The target is a bacterial DUF2493 domain-containing protein.

Target sequence: MRTIIAGSRNFNDYELLCAVIESCPWEITTIVSGKARGADSLGEKYAKDNDIPVDEFPANWNLHGKGAGPIRNQQMAENAEALIVLWDGISTGTKDMISRARKSNLKIMIYIYTTGKLVFN

Starting minibinder sequence: SKVEEFKERIEEAIKDMPPEDKEYLREQFKPYIKLMEKGKLNLSKEGMKDVIEQVLEEFRKKKQ

All the structures and binding outcomes described here were computed, and none was measured.

## Variant 1: M48A

Following M48A, the complex with the target was predicted to be about as stable as before. Met48, in the binder's third helix, had no lasting contact with the target. With alanine there, the binder could not be placed reliably, so the tie says little about the structure. The starting design was kept.

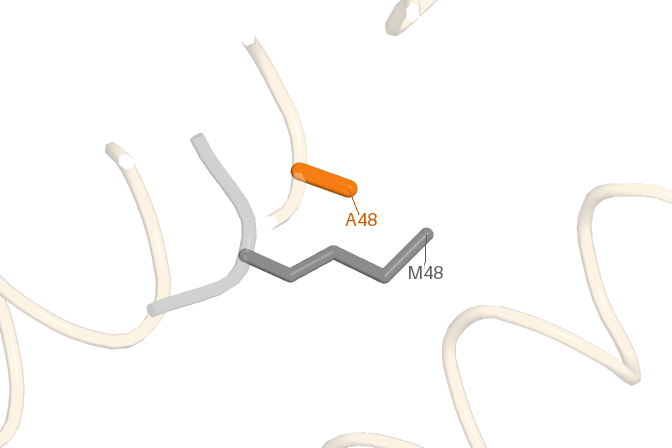
M48A, with the old side chain in gray and the new one in orange; target residues, blue in these close-ups, are too distant to appear here. Each close-up shows one of several predicted models, with close polar atoms joined by dashes; a bond that most other predictions lack is treated as absent in the text.

## Variant 2: P31V

The short version for P31V: likely worse binding. Pro31, in the binder's second helix, rested against the target's Pro25, in a loop, and Phe120, in a strand. The valine variant gave no trustworthy binding arrangement. Valine is also small and nonpolar, so the shape of the proline ring may matter here. Proline stayed.

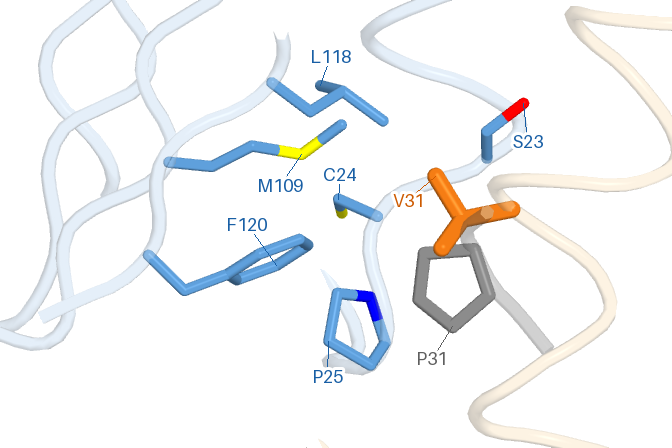
P31V among target residues including Ser23, Pro25, Met109 and Phe120.

## Variant 3: Q54E

A note on Q54E: it left predicted affinity essentially as it was. The substitution put a negative charge on the binder's third helix, but neither glutamine nor glutamate engaged the target consistently, which probably explains the indifference. It was not carried forward.

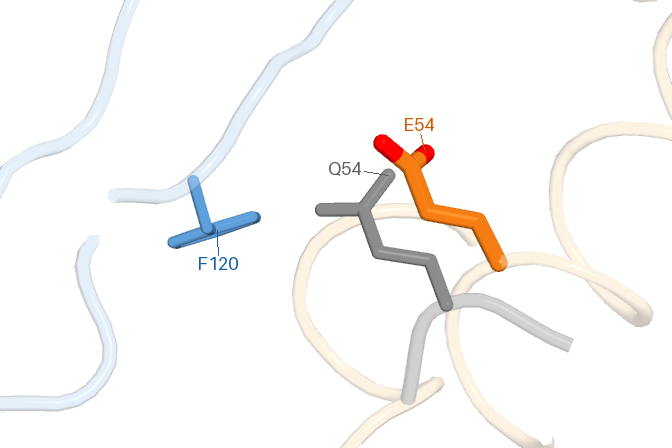
Q54E shown with the target's Phe120.

## Variant 4: E20D

The modelled interaction made by the E20D variant kept roughly the strength of the starting design. This substitution in the binder's second helix shortened an acidic side chain while preserving its charge. Neither version held a contact with the target, and Glu20 was retained.

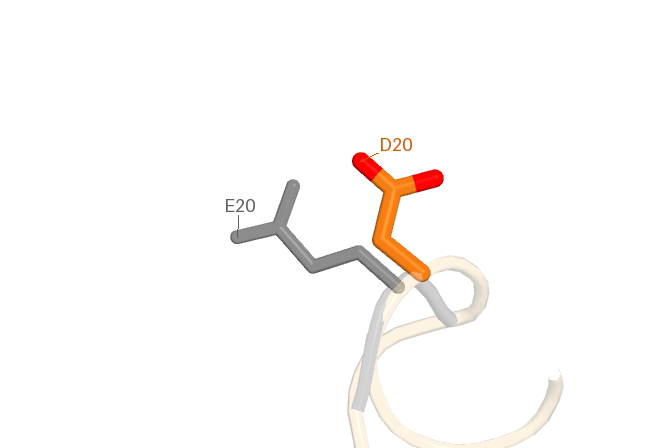
E20D, with no target residue near enough to show.

## Variant 5: K40W

Introducing K40W into the binder left its predicted affinity about unchanged. Lys40, in the loop after the second helix, lay against the target's helical residues Leu16 and Ala19 and made a backbone hydrogen bond to the target's Tyr111. Tryptophan kept that bond and the Leu16 contact but lost Ala19. Its large ring found no new partner, and the substitution was set aside.

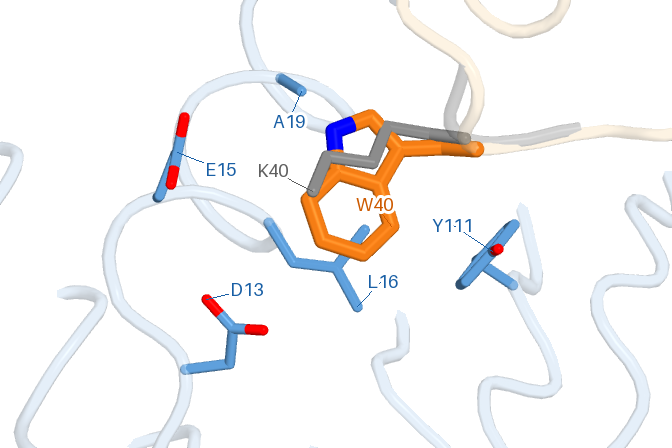
K40W beside target residues including Leu16, Ala19 and Tyr111.

## Variant 6: P31W

Following P31W, the modelled complex was less stable. The binder's compact proline, which had met the target's Pro25 and Phe120, gave way to the largest side chain, and no dependable placement of the binder emerged. Bulk alone seems an incomplete explanation, since valine also fared worse. Both substitutions removed the proline ring and its constraint on the backbone. The starting design remained the best so far.

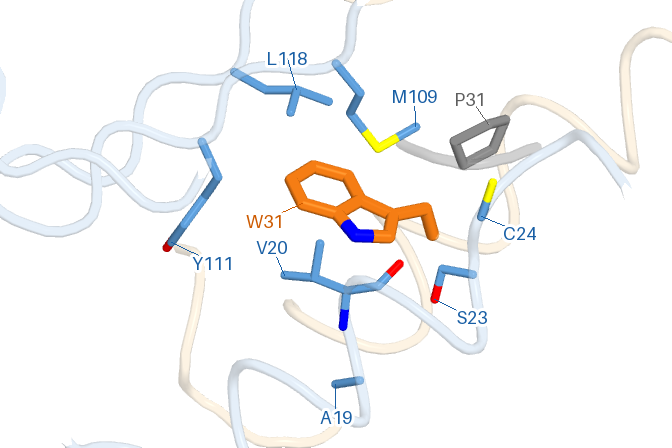
P31W with target residues including Val20, Ser23, Met109, Tyr111 and Leu118.

## Variant 7: K40Y

The short version for K40Y: likely much better binding. In the binder's loop, tyrosine preserved everything lysine had done, touching the target's Leu16 and Ala19 and making the backbone hydrogen bond to Tyr111. It also packed against Tyr111 itself.

A single aromatic ring plausibly fits the space between the target's helix and that strand residue, offering a flatter, more rigid surface than lysine. Tryptophan had brought no such gain, which points to fit more than aromatic character alone. The K40Y variant became the best design so far.

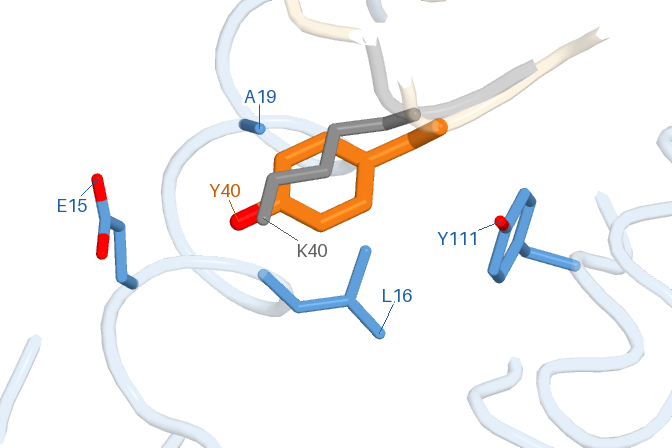
K40Y next to the target's Glu15, Leu16, Ala19 and Tyr111.

## Variant 8: E27L and K45D

A note on E27L with K45D: together they greatly improved predicted affinity. Glu27, in the binder's second helix, had no regular partner, whereas leucine settled against the target's Pro25. Position 45, in the third helix, made no persistent contact as either lysine or aspartate.

Nearby, the binder's Lys30 gained a hydrogen bond to the backbone of the target's Glu22 and a contact with Ser23, while the binder's Pro31 reached the target's Met109. Leucine covering a nonpolar proline ring is an appealing explanation, but neither substitution was tried alone, so the credit belongs to the pair. Both joined K40Y in the best design so far.

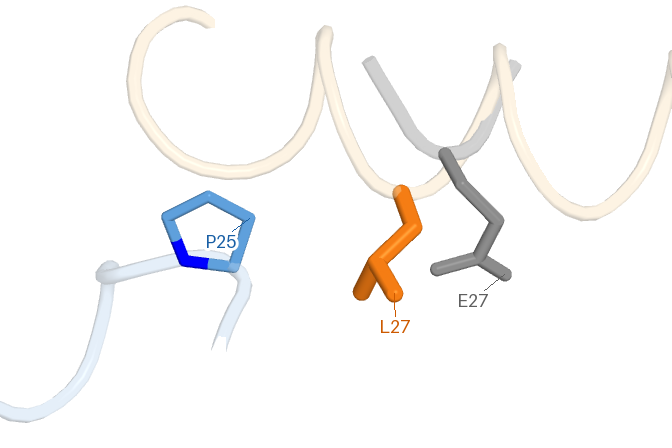
E27L alongside the target's Pro25.

## Variant 9: L35E

The interaction made by the L35E variant was predicted to lose a great deal of strength against the best design so far. Leu35, in the binder's second helix, sat on a largely hydrophobic patch formed by the target's Ala19, Val20, Tyr111 and Leu118. Of those, glutamate kept only Ala19, and the binder adopted a different position, with the new carboxylate against the target's negatively charged Glu22. Lost nonpolar packing and charge repulsion probably both contributed. Leucine stayed.

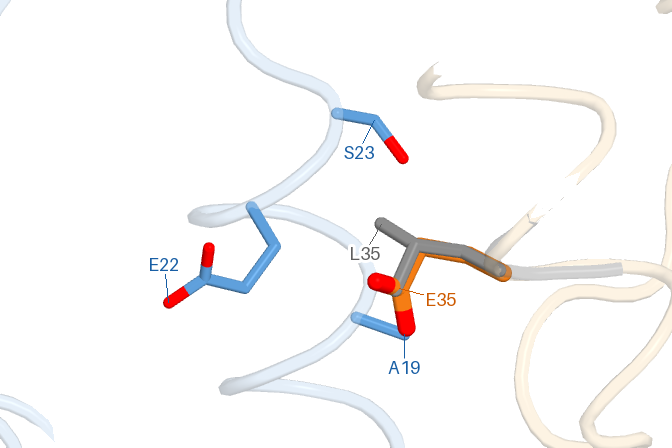
L35E near the target's Ala19, Glu22 and Ser23, with the old binder overlaid on the new pose.

## Variant 10: Y40W

Introducing Y40W into the binder sharply decreased its computed affinity. Tryptophan in the loop again touched the target's Leu16 and kept the backbone hydrogen bond to Tyr111, but it gave up tyrosine's packing with Ala19 and Tyr111. The binder's Lys30 also lost its hold on the target's Glu22 and Ser23, and a salt bridge gained between the binder's Lys38 and that glutamate did not make up the difference.

This agrees with K40W: tryptophan had only matched lysine, and now it was being compared with tyrosine. Tyr40 was kept.

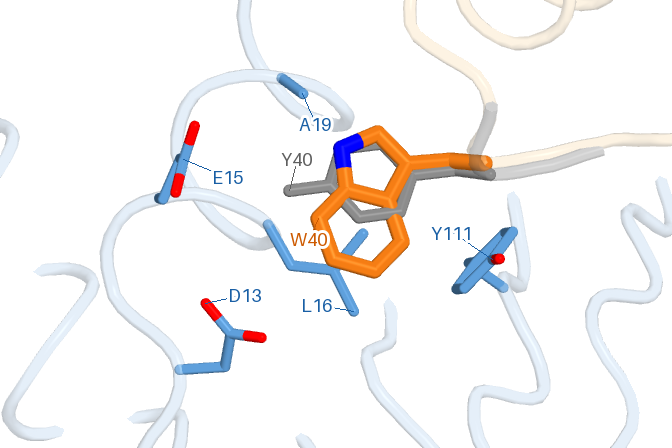
Y40W with target residues including Leu16, Ala19 and Tyr111.

## Variant 11: L41I

Following L41I, the complex was expected to be about equally stable. At this position in the binder's loop, leucine and isoleucine both leaned on the target's Leu118, suggesting some freedom in the shape of the hydrophobic side chain. The hydrogen bond from the binder's Lys30 to the target's Glu22 backbone disappeared at no evident cost, so it may be dispensable. The substitution was not adopted.

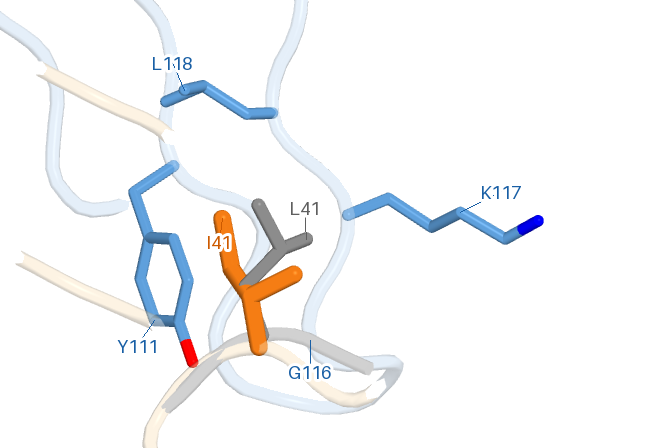
L41I beside the target's Tyr111, Gly116, Lys117 and Leu118.

## Variant 12: Y32A and L41M

The short version for Y32A with L41M: likely worse binding. Tyr32, in the binder's second helix, had covered the target's Leu118 and Phe120, while alanine only grazed Leu118. Methionine at loop position 41 maintained that site's contact with Leu118.

Other contacts shifted too. The binder's Gln54 formed hydrogen bonds to the target backbone at Leu118 and Phe120, and the binder's Val55 met Phe120. Meanwhile, its Lys30 let go of the target's Glu22 and Ser23, and its Tyr40 stopped packing against the target's Tyr111. Removing the Tyr32 ring is a plausible cause of the decline, though a contribution from methionine cannot be excluded. Neither substitution was kept.

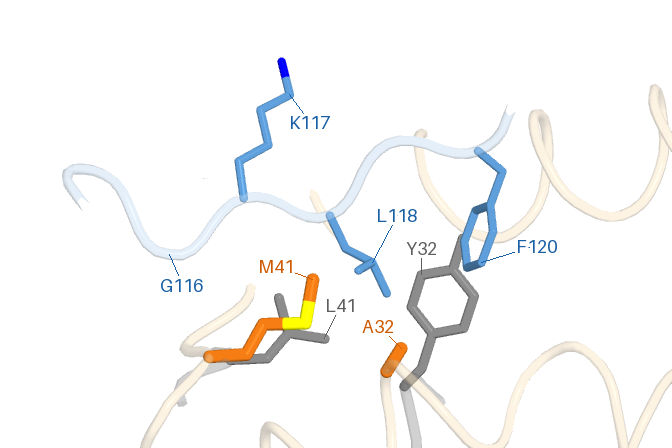
Y32A and L41M with the target's Gly116, Lys117, Leu118 and Phe120.

## Variant 13: Q54E and V55T

A note on Q54E with V55T: the pair left predicted affinity about where it was. These neighbours in the binder's third helix became more polar, one gaining a charge and the other a hydroxyl group. Neither had a sustained contact with the target before or after, and the best design so far was unchanged.

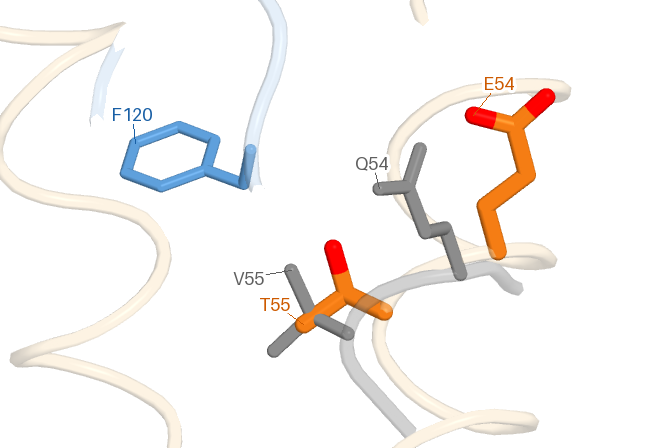
Q54E and V55T shown with the target's Phe120.

## Variant 14: L35P

The modelled interaction made by the L35P variant was far weaker than that of the best design so far. Where the binder's leucine had spanned the target's Ala19, Val20, Tyr111 and Leu118, proline reached only Ala19, and the binder sat differently. Proline may also have distorted the second helix, since it lacks a backbone hydrogen-bond donor. However, glutamate had lost the same contacts, so the missing leucine packing is the simplest shared explanation. Leu35 was retained.

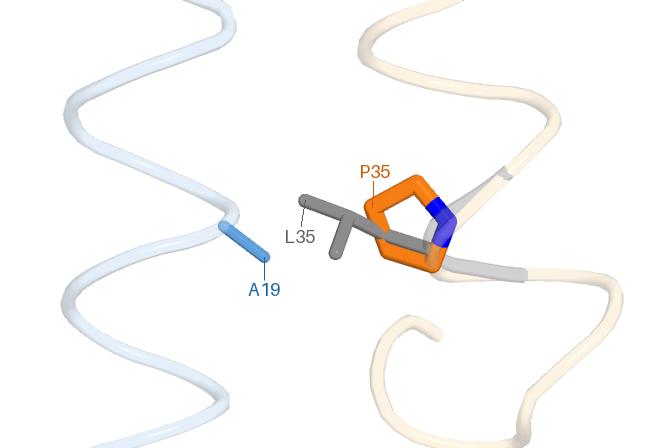
L35P and the target's Ala19, with the old binder superimposed on the new pose.

## Variant 15: E53D

Introducing E53D into the binder made no appreciable difference to its predicted affinity. The side chain, in the third helix, became shorter and stayed acidic. With no stable target contact in either form, there was apparently little to gain or lose, and Glu53 stayed.

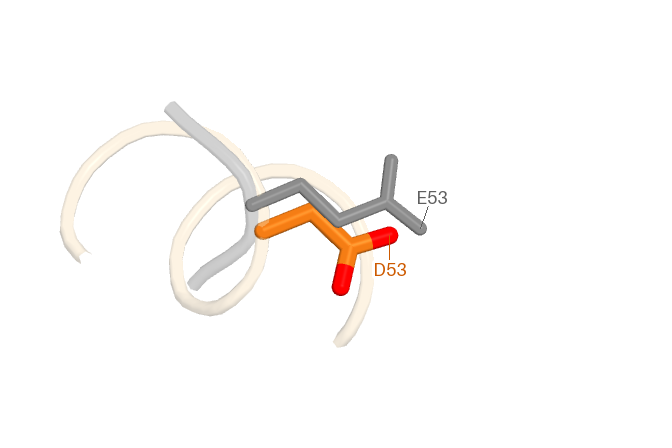
E53D, with no target residue within drawing distance.

## Variant 16: L41D

Following L41D, the computed complex was much less stable. The binder's loop residue Leu41 had rested on the target's Leu118, and with aspartate there the binding geometry was too uncertain to describe. Isoleucine had been tolerated, so a reasonable inference is that this site needs nonpolar surface. A short, charged side chain is costly to pull out of water and place against a leucine. The substitution was dropped.

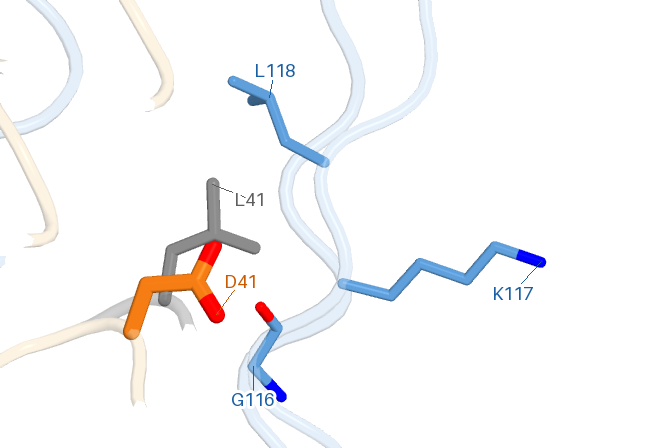
L41D with the target's Gly116, Lys117 and Leu118.

## Variant 17: K34M

The short version for K34M: likely better binding. Lys34, in the binder's second helix, had touched only the target's Ser23. Methionine kept that contact and extended it to the neighbouring Glu22.

Removing a positive charge near a glutamate might look unpromising, but this lysine had formed no salt bridge with it. Methionine's flexible, uncharged chain may lie more comfortably along the carbon atoms of those polar residues. K34M was added to the best design so far.

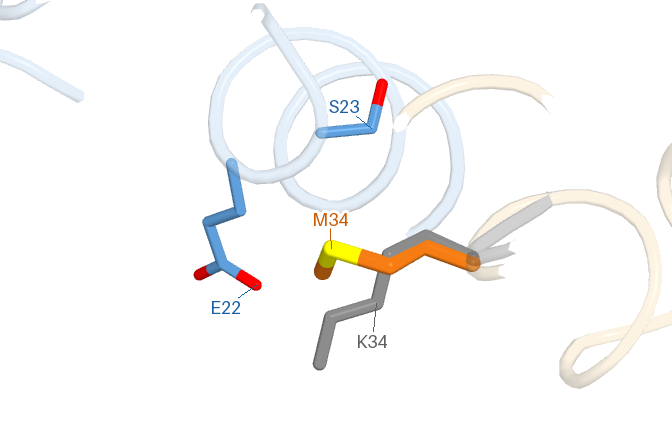
K34M next to the target's Glu22 and Ser23.

## Variant 18: P31G

A note on P31G: it weakened predicted affinity. In the best design so far, the binder's Pro31 nestled against the target's Ser23, Pro25 and Phe120. Glycine, with no side chain, held none of these contacts, and the binder shifted on the target. It may also have loosened the second helix. Together with the valine and tryptophan results, this suggests a preference for proline's particular geometry, and Pro31 was kept.

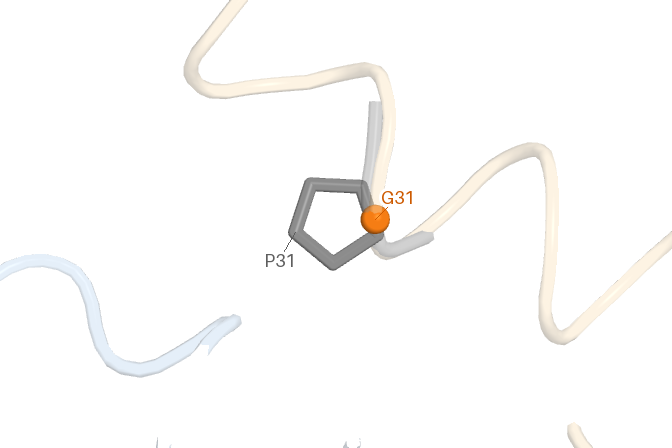
P31G, with the old binder laid over the new pose and no target residue close enough to show.

## Variant 19: E8R and K62M

The interaction made by the variant carrying E8R and K62M was predicted to keep about the strength of the best design so far. E8R reversed a charge in the binder's first helix, and K62M removed one in the third. Neither position engaged the target steadily before or after, and neither substitution was carried forward.

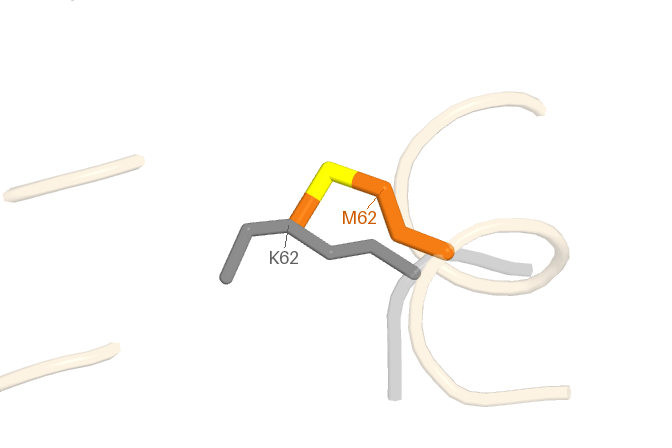
K62M, with no target residue near enough to be drawn.

## The resulting design

The best design overall carried E27L, K34M, K40Y and K45D. It was predicted to bind far better than the starting minibinder, and its interface was modelled with confidence.

Final sequence: SKVEEFKERIEEAIKDMPPEDKEYLRLQFKPYIMLMEKGYLNLSDEGMKDVIEQVLEEFRKKKQ

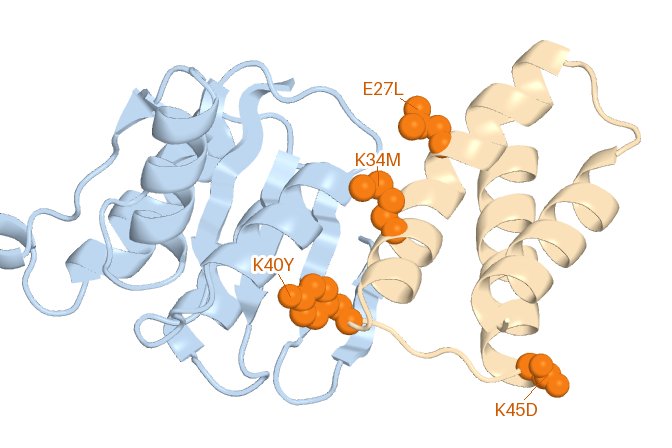
The whole final complex, with the target in pale blue, the binder in pale orange and the side chains that differ from the start as orange spheres.

## What this target wants from a binder

The predictions favored a mostly nonpolar face, built from the binder's second helix and the loop after it, lying across the target's helix and neighbouring strand residues. They favored leucine at binder position 35, spanning the target's Ala19, Val20, Tyr111 and Leu118, and proline at 31, against the target's Ser23, Pro25 and Phe120. In the binder's loop, they favored tyrosine at 40 to bridge the target's Leu16, Ala19 and Tyr111, and leucine or isoleucine at 41 to meet Leu118.

Methionine was preferred over lysine at binder position 34, beside the target's Glu22 and Ser23. The binder's Leu27, on the target's Pro25, and its Tyr32, on the target's Leu118 and Phe120, also look worth keeping, although the evidence for each came from paired substitutions.

The predictions argued against an acidic residue at binder position 35 or 41, proline at 35, tryptophan in place of Tyr40, and valine, tryptophan or glycine in place of Pro31. Variants that changed only residues outside the interface made little difference. The modelled gains came with side chains that added close packing while preserving the contacts their position already made.